# Mutating a minibinder against bacterial uroporphyrin-III C-methyltransferase

This site on uroporphyrin-III C-methyltransferase posed a problem of mixed chemistry. Aromatic and aliphatic side chains lay among charged and polar ones, across helices and loops, and a helical minibinder had to cover the greasy surface without stranding polar groups away from water.

Target sequence: MNQELANNRIHNKIAICRVYEIPTYKEGIWVLVDRLWPRGIKKDDLIIDLWLKEIAPSTSLRKWFNHDPAKWFDFAQRYMKELQGKQALIESILEKANHSPITLLYAAKDTQHNHALVLQAVLQSWPKFPKFNG

Starting binder sequence: QSEAYYELFQIFGYLKEMEENEEISEEEKREVKEALELMRELNKKYPAEEMRKIVRKELPRFLQ

Folding the sequences together gives this model.
Amino acid sequence: MNQELANNRIHNKIAICRVYEIPTYKEGIWVLVDRLWPRGIKKDDLIIDLWLKEIAPSTSLRKWFNHDPAKWFDFAQRYMKELQGKQALIESILEKANHSPITLLYAAKDTQHNHALVLQAVLQSWPKFPKFNG
Amino acid sequence: QSEAYYELFQIFGYLKEMEENEEISEEEKREVKEALELMRELNKKYPAEEMRKIVRKELPRFLQ
Repeated sequence: MNQELANNRIHNKIAICRVYEIPTYKEGIWVLVDRLWPRGIKKDDLIIDLWLKEIAPSTSLRKWFNHDPAKWFDFAQRYMKELQGKQALIESILEKANHSPITLLYAAKDTQHNHALVLQAVLQSWPKFPKFNG
Repeated sequence: QSEAYYELFQIFGYLKEMEENEEISEEEKREVKEALELMRELNKKYPAEEMRKIVRKELPRFLQ
């Protein structure tokens, strides 16, 4: 009944971090959100709480995007549509964090145009997806 | 940064919906297409907070 503190005004801190540039100290949970394990990183060298490969963009969407900045907003729209079918996966991240900080780990080179940024926005606004006030 | 992207994603999504709207004029459709292209071009040069400021100023008037 008294879920107001958990649900309304208190949001998990959601960060993203490139898996090749991880800080020494871990705070909260680390969630790898890539479909494939990062190249060149041994499993014993990366301590994560969750590898959620099913939340990553579809292979066809990733190939269509092909890291093209001109497609960035179109990519974000298409990825958010994919995420609308993955409510259980999103909620599993939030449940596991239990109001602790969340860091989404990704491997992509482009730190300004990657799927972790889209997922960060979705998690921060959850359970609402972006909608224009109009 | 993430709050700016959230708003930019909302705006872009709405503009895409309006692109398919049969009830707006050809001039309004042109304005929507120009706004979409502006967002794609700004993304090449600006961080999200700056893009948000520019995009808010450049939204087609009939969408406000």

All structures and binding outcomes here were computed, and none was checked by experiment.

## Phe9 to Tyr

The Phe9 to Tyr mutant was set against the starting design, and its predicted binding was far inferior. Phe9, on the binder's first helix, had nestled among the target's Trp72, Phe73, Ala76, Met80, Val118 and Ala121. With tyrosine, the binder could not be placed reliably, probably because this hydrophobic pocket was too closely fitted to accept a hydroxyl.

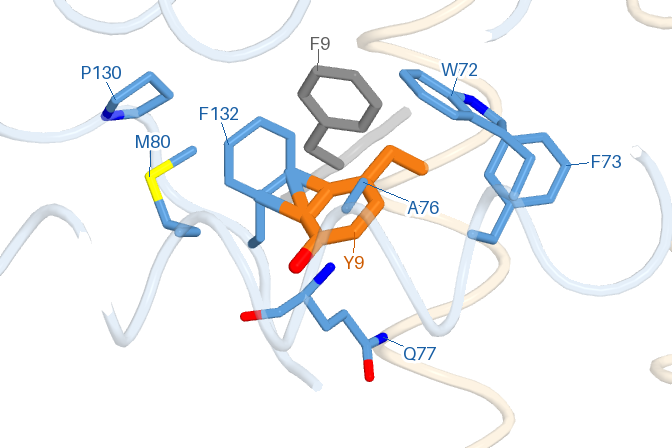
Binder Phe9 (gray) to Tyr (orange), with target residues in blue, including Trp72, Phe73 and Met80. The close-ups each come from a single predicted structure, whose polar contacts are dashed; only those that persist from model to model count as bonds in the text.

## Tyr5 to Phe

Tyr5 to Phe versus the starting design gave the advantage in predicted binding to the start. The first-helix ring still lay against the target's Trp72 and Leu117, but its hydrogen bond to the Gln112 backbone disappeared, as did contacts made by binder Phe9, Gln10 and Met39. The position may have preferred a side chain with a polar tip.

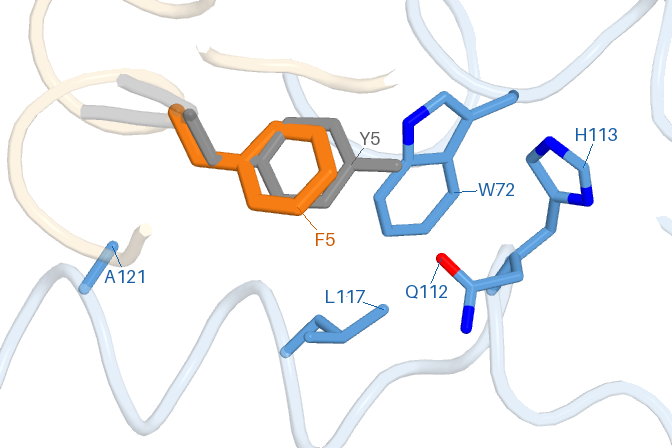
Binder Tyr5 to Phe, with target Trp72, Gln112 and Leu117.

## Gly13 to Ser

Gly13 to Ser left the binder's modelled hold far looser. The glycine, on the first helix, had only grazed target Gln77. Serine reached target Phe132, but the binder lost Phe9's backbone hydrogen bond to Gln77 and Met39's contact with Phe73, suggesting that even a small side chain nudged the helix out of place.

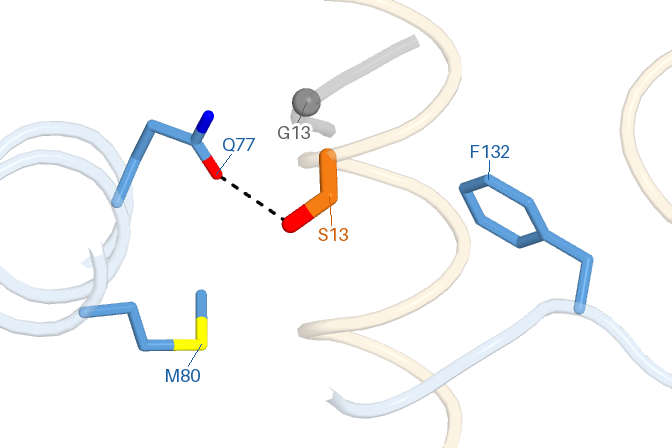
Binder Gly13 to Ser, with target Gln77, Met80 and Phe132.

## Gly13 to Gln

When Gly13 to Gln was introduced into the starting design, predicted binding was greatly weakened. No dependable bound arrangement emerged. As with serine, the likely trouble was a lack of room where the helix passed target Gln77.

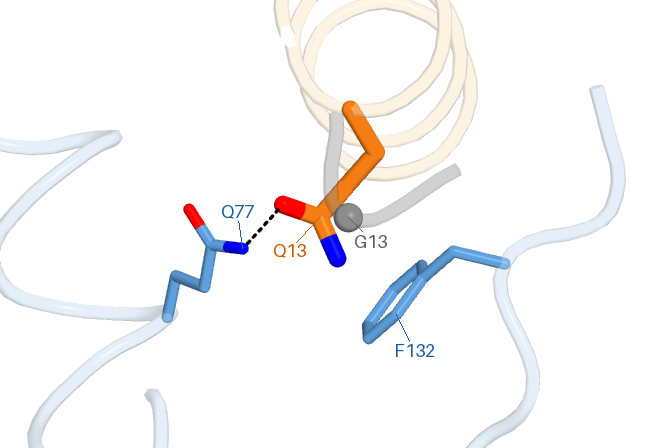
Binder Gly13 to Gln, with target Gln77 and Phe132.

## Tyr5 to Met and Met51 to Tyr

Together, Tyr5 to Met and Met51 to Tyr produced much weaker computed binding. Tyr5 had contacted the target's Trp72, Leu117 and Gln112, while Met51, on the third helix, had leaned on its Phe73. The mutant's placement was too uncertain to interpret, and neither mutation could be blamed alone.

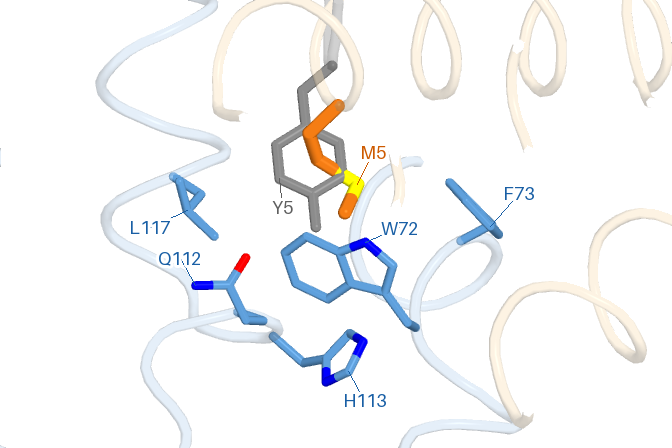
Binder Tyr5 to Met, with target Trp72, Gln112 and Leu117.

## Phe9 to Leu

Compared with the starting design, the Phe9 to Leu mutant was predicted to bind far worse. It found no convincing position on the target. Leucine kept the hydrophobic character but lacked the broad, flat ring, so the pocket by target Trp72 and Phe73 apparently selected for shape as well.

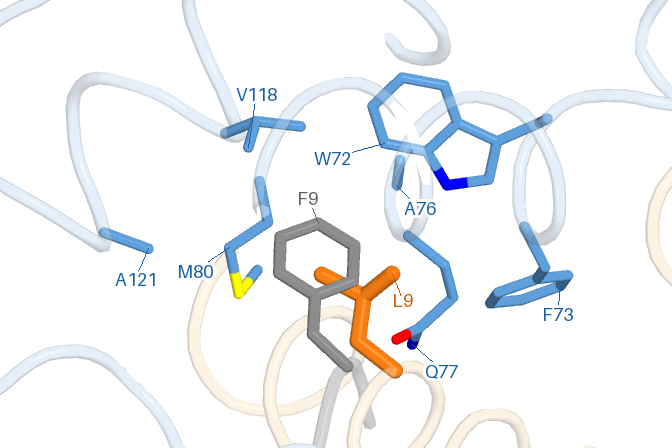
Binder Phe9 to Leu, with target Trp72, Phe73, Met80 and Val118.

## Tyr5 to Arg and Tyr6 to Met

With Tyr5 to Arg and Tyr6 to Met, the predicted advantage over the start went to the mutant, which became the best design so far. Arg5 kept the contact with target Leu117 but gave up Trp72 and the Gln112 hydrogen bond, so that bond was dispensable here. Next door, Met6 retained target Ala121 and Pro130 and exchanged Ser125 for Gln124. Flexible chains may have settled better than rings on this patch, though the two contributions could not be separated.

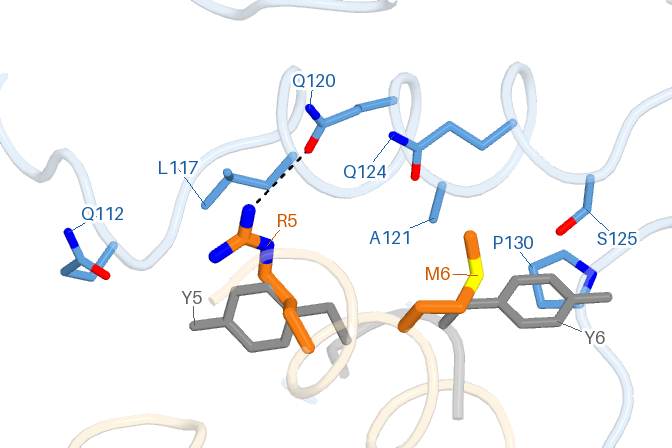
Binder Tyr5 to Arg and Tyr6 to Met, with target Leu117, Ala121, Gln124 and Pro130.

## Met51 to Gln

Met51 to Gln left the modelled hold tighter than in the best design so far, and was carried forward. Methionine had rested against target Phe73, whereas glutamine scarcely reached it, so the contacts did not explain the gain. A polar amide may simply have suited a position at the edge of the interface.

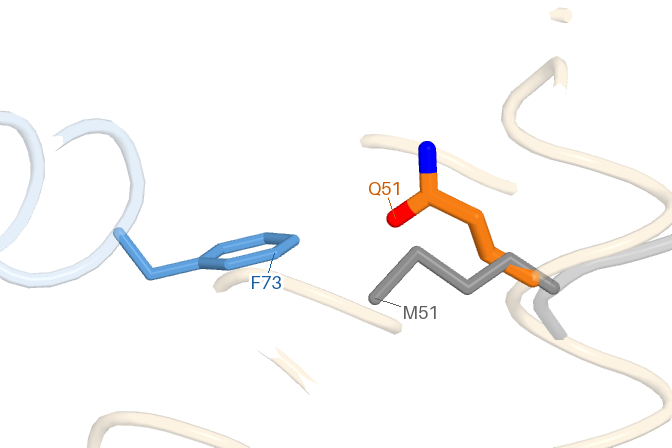
Binder Met51 to Gln, with target Phe73.

## Leu8 to Ile

When Leu8 to Ile was introduced into the best design so far, predicted binding fell sharply. Either side chain touched target Phe73 from the first helix, but binder Gln10, Ile11 and Met39 lost their packing against Lys131, Phe132 and Phe73, respectively. Branching nearer the backbone plausibly shifted how the helix sat.

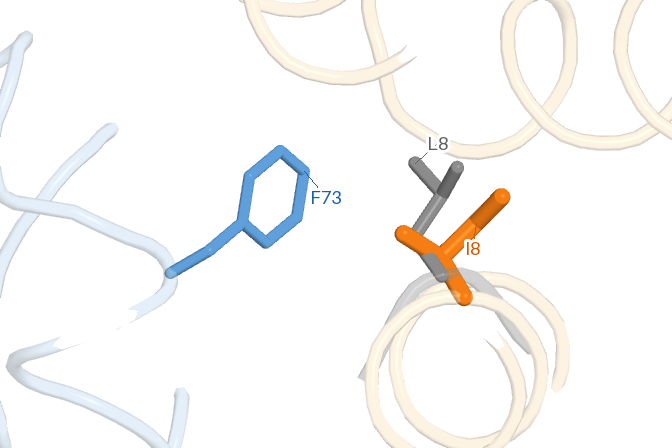
Binder Leu8 to Ile, with target Phe73.

## Gln10 to Trp and Lys44 to Phe

What Gln10 to Trp and Lys44 to Phe produced was weaker predicted binding. Gln10 had lain along the target's Pro130, Lys131 and Phe132 and hydrogen bonded to the Lys131 backbone; tryptophan kept only Pro130. On the second helix, Phe44 added target Ala70 to the existing Pro69 contact. The retreat from the loop may have outweighed that addition, but neither mutation was tested alone.

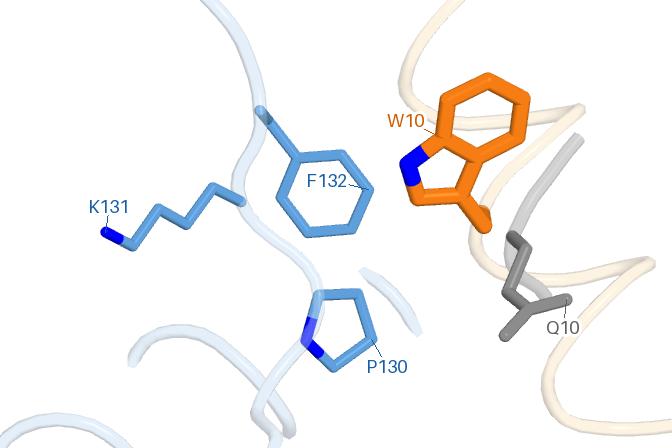
Binder Gln10 to Trp, with target Pro130, Lys131 and Phe132.

## Asn43 to Ala

The Asn43 to Ala mutant was set against the best design so far, and its computed binding was superior, so the mutation was kept. The second-helix asparagine had hydrogen bonded to the target's Pro69 backbone and His113. Alanine lost the Pro69 bond but still met Trp72 and Phe73, and bonded to His113 through its own backbone. A methyl group probably fitted beside those rings without the cost of stripping water from an amide.

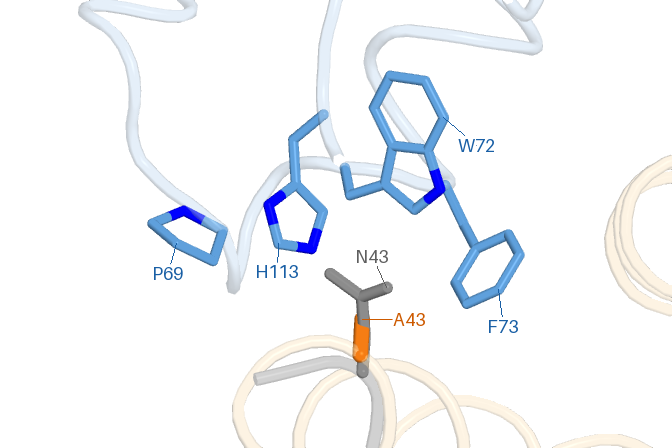
Binder Asn43 to Ala, with target Pro69, Trp72, Phe73 and His113.

## Glu17 to Phe and Lys44 to Arg

Against Glu17 to Phe with Lys44 to Arg, the best design so far held the predicted advantage. Glu17, on the first helix, had brushed target Lys131, and phenylalanine found no lasting partner. Lys44 by now touched target Pro69 and Ala70, of which arginine kept only Pro69. Binder Gln10 and Ile11 also lost packing on the target's Lys131–Phe132 stretch, a possible source of the decline.

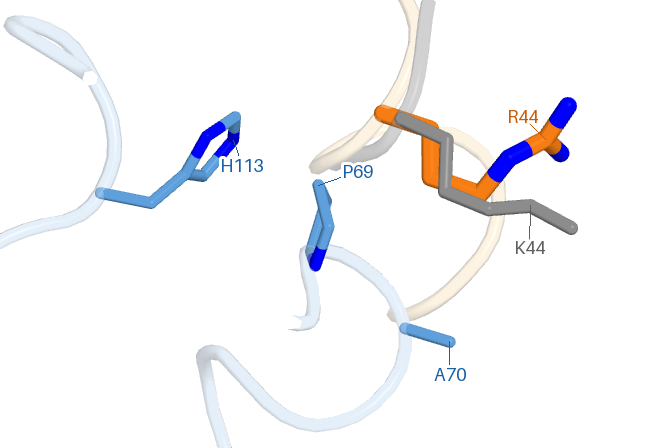
Binder Lys44 to Arg, with target Pro69, Ala70 and His113.

## Met6 to Tyr and Lys44 to Val

Met6 to Tyr with Lys44 to Val left the modelled hold about as it was, and neither was adopted. Tyr6 returned to target Ser125 in place of Gln124, and Val44 preserved the contacts with Pro69 and Ala70, although binder Gln10 and Ile11 slipped off Phe132. Both positions seemed tolerant, unless opposing effects had cancelled.

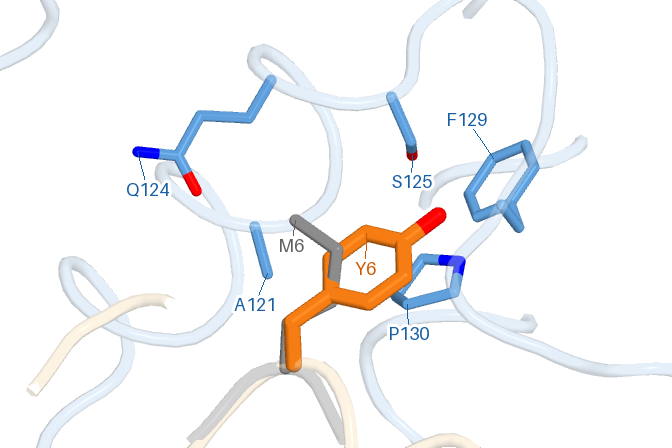
Binder Met6 to Tyr, with target Ala121, Gln124, Ser125 and Pro130.

## Glu17 to Phe

When Glu17 to Phe was introduced alone, predicted binding was weakened. The ring reached target Asn133, but binder Gln10 again lost Lys131 and Phe132, and Ile11 lost Phe132. This mutation was therefore enough to cause those losses without Arg44, perhaps by altering how the target's loop lay against the first helix.

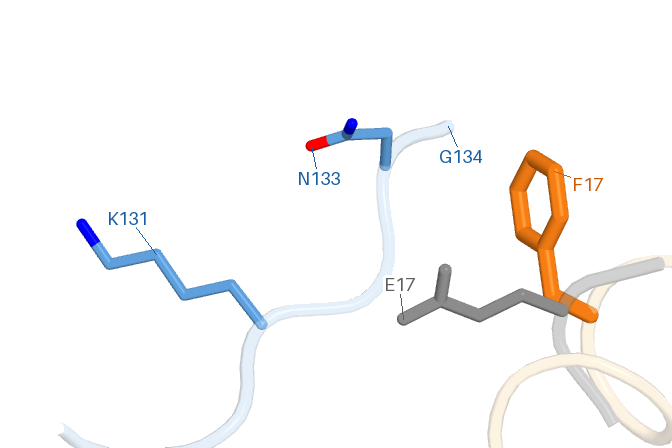
Binder Glu17 to Phe, with target Lys131, Asn133 and Gly134.

## Arg40 to Lys and Ala43 to Phe

Arg40 to Lys with Ala43 to Phe produced far weaker computed binding. Arg40, on the second helix, had formed a salt bridge with target Asp74, and Ala43 had sat against Trp72 and Phe73. No trustworthy complex emerged for the mutant. Crowding by the new ring was plausible, but a poorer salt bridge from the shorter lysine could also have contributed.

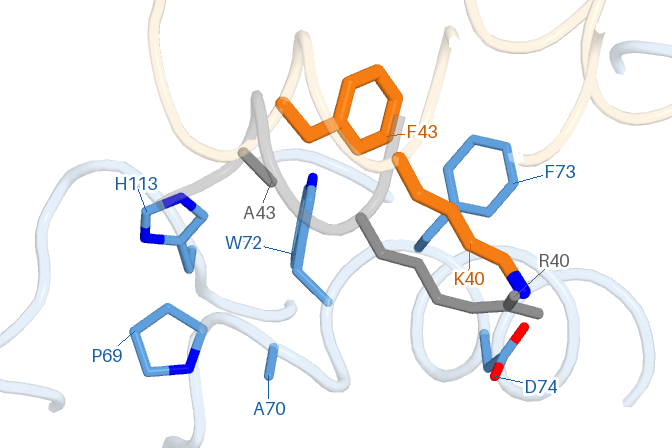
Binder Arg40 to Lys and Ala43 to Phe, with target Trp72, Phe73, Asp74 and His113.

## Gln10 to Ile

The Gln10 to Ile mutant was essentially indistinguishable from the best design so far in predicted binding, and was not retained. Isoleucine covered the same target residues, Pro130, Lys131 and Phe132, though binder Ile11 lost Phe132. Gln10 no longer made its hydrogen bond in this background, so packing was probably its main contribution.

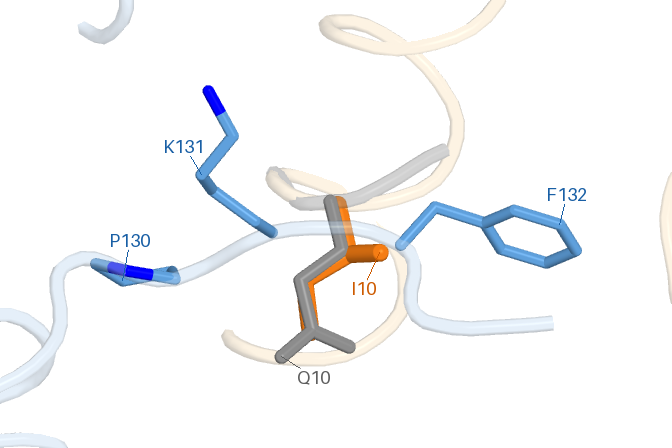
Binder Gln10 to Ile, with target Pro130, Lys131 and Phe132.

## The design with Arg5, Met6, Ala43 and Gln51

The best design overall combined Tyr5 to Arg, Tyr6 to Met, Asn43 to Ala and Met51 to Gln. It was predicted to bind far better than the start, with a confidently modelled interface in which Arg5 also hydrogen bonded to target Gln120.

Final binder sequence: QSEARMELFQIFGYLKEMEENEEISEEEKREVKEALELMRELAKKYPAEEQRKIVRKELPRFLQ

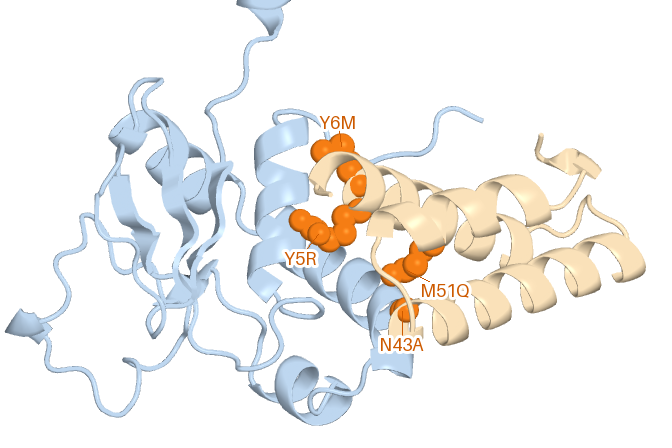
The final complex, with the target pale blue, the binder pale orange and side chains that differ from the start as orange spheres.

## What this target wanted from a binder

The predictions favored phenylalanine at binder position 9 in the hydrophobic pocket, leucine at 8 against target Phe73, and glycine at 13. Binder Phe12 and Met39 also covered Phe73, and Arg40 paired with Asp74, though none of these was probed alone. Small alanine was preferred at 43 and polar glutamine at 51, while arginine and methionine did well together at 5 and 6. Glutamine or isoleucine served at 10, lying along the target's Pro130–Phe132 loop, which binder Ile11 and Tyr14 also touched.

The predictions disfavored tyrosine or leucine at 9, isoleucine at 8, added side chains at 13, and phenylalanine at 5 or 17. Large aromatics at 10, 43, 44 and 51 appeared only in double mutants that fared worse, so the case against each was less certain.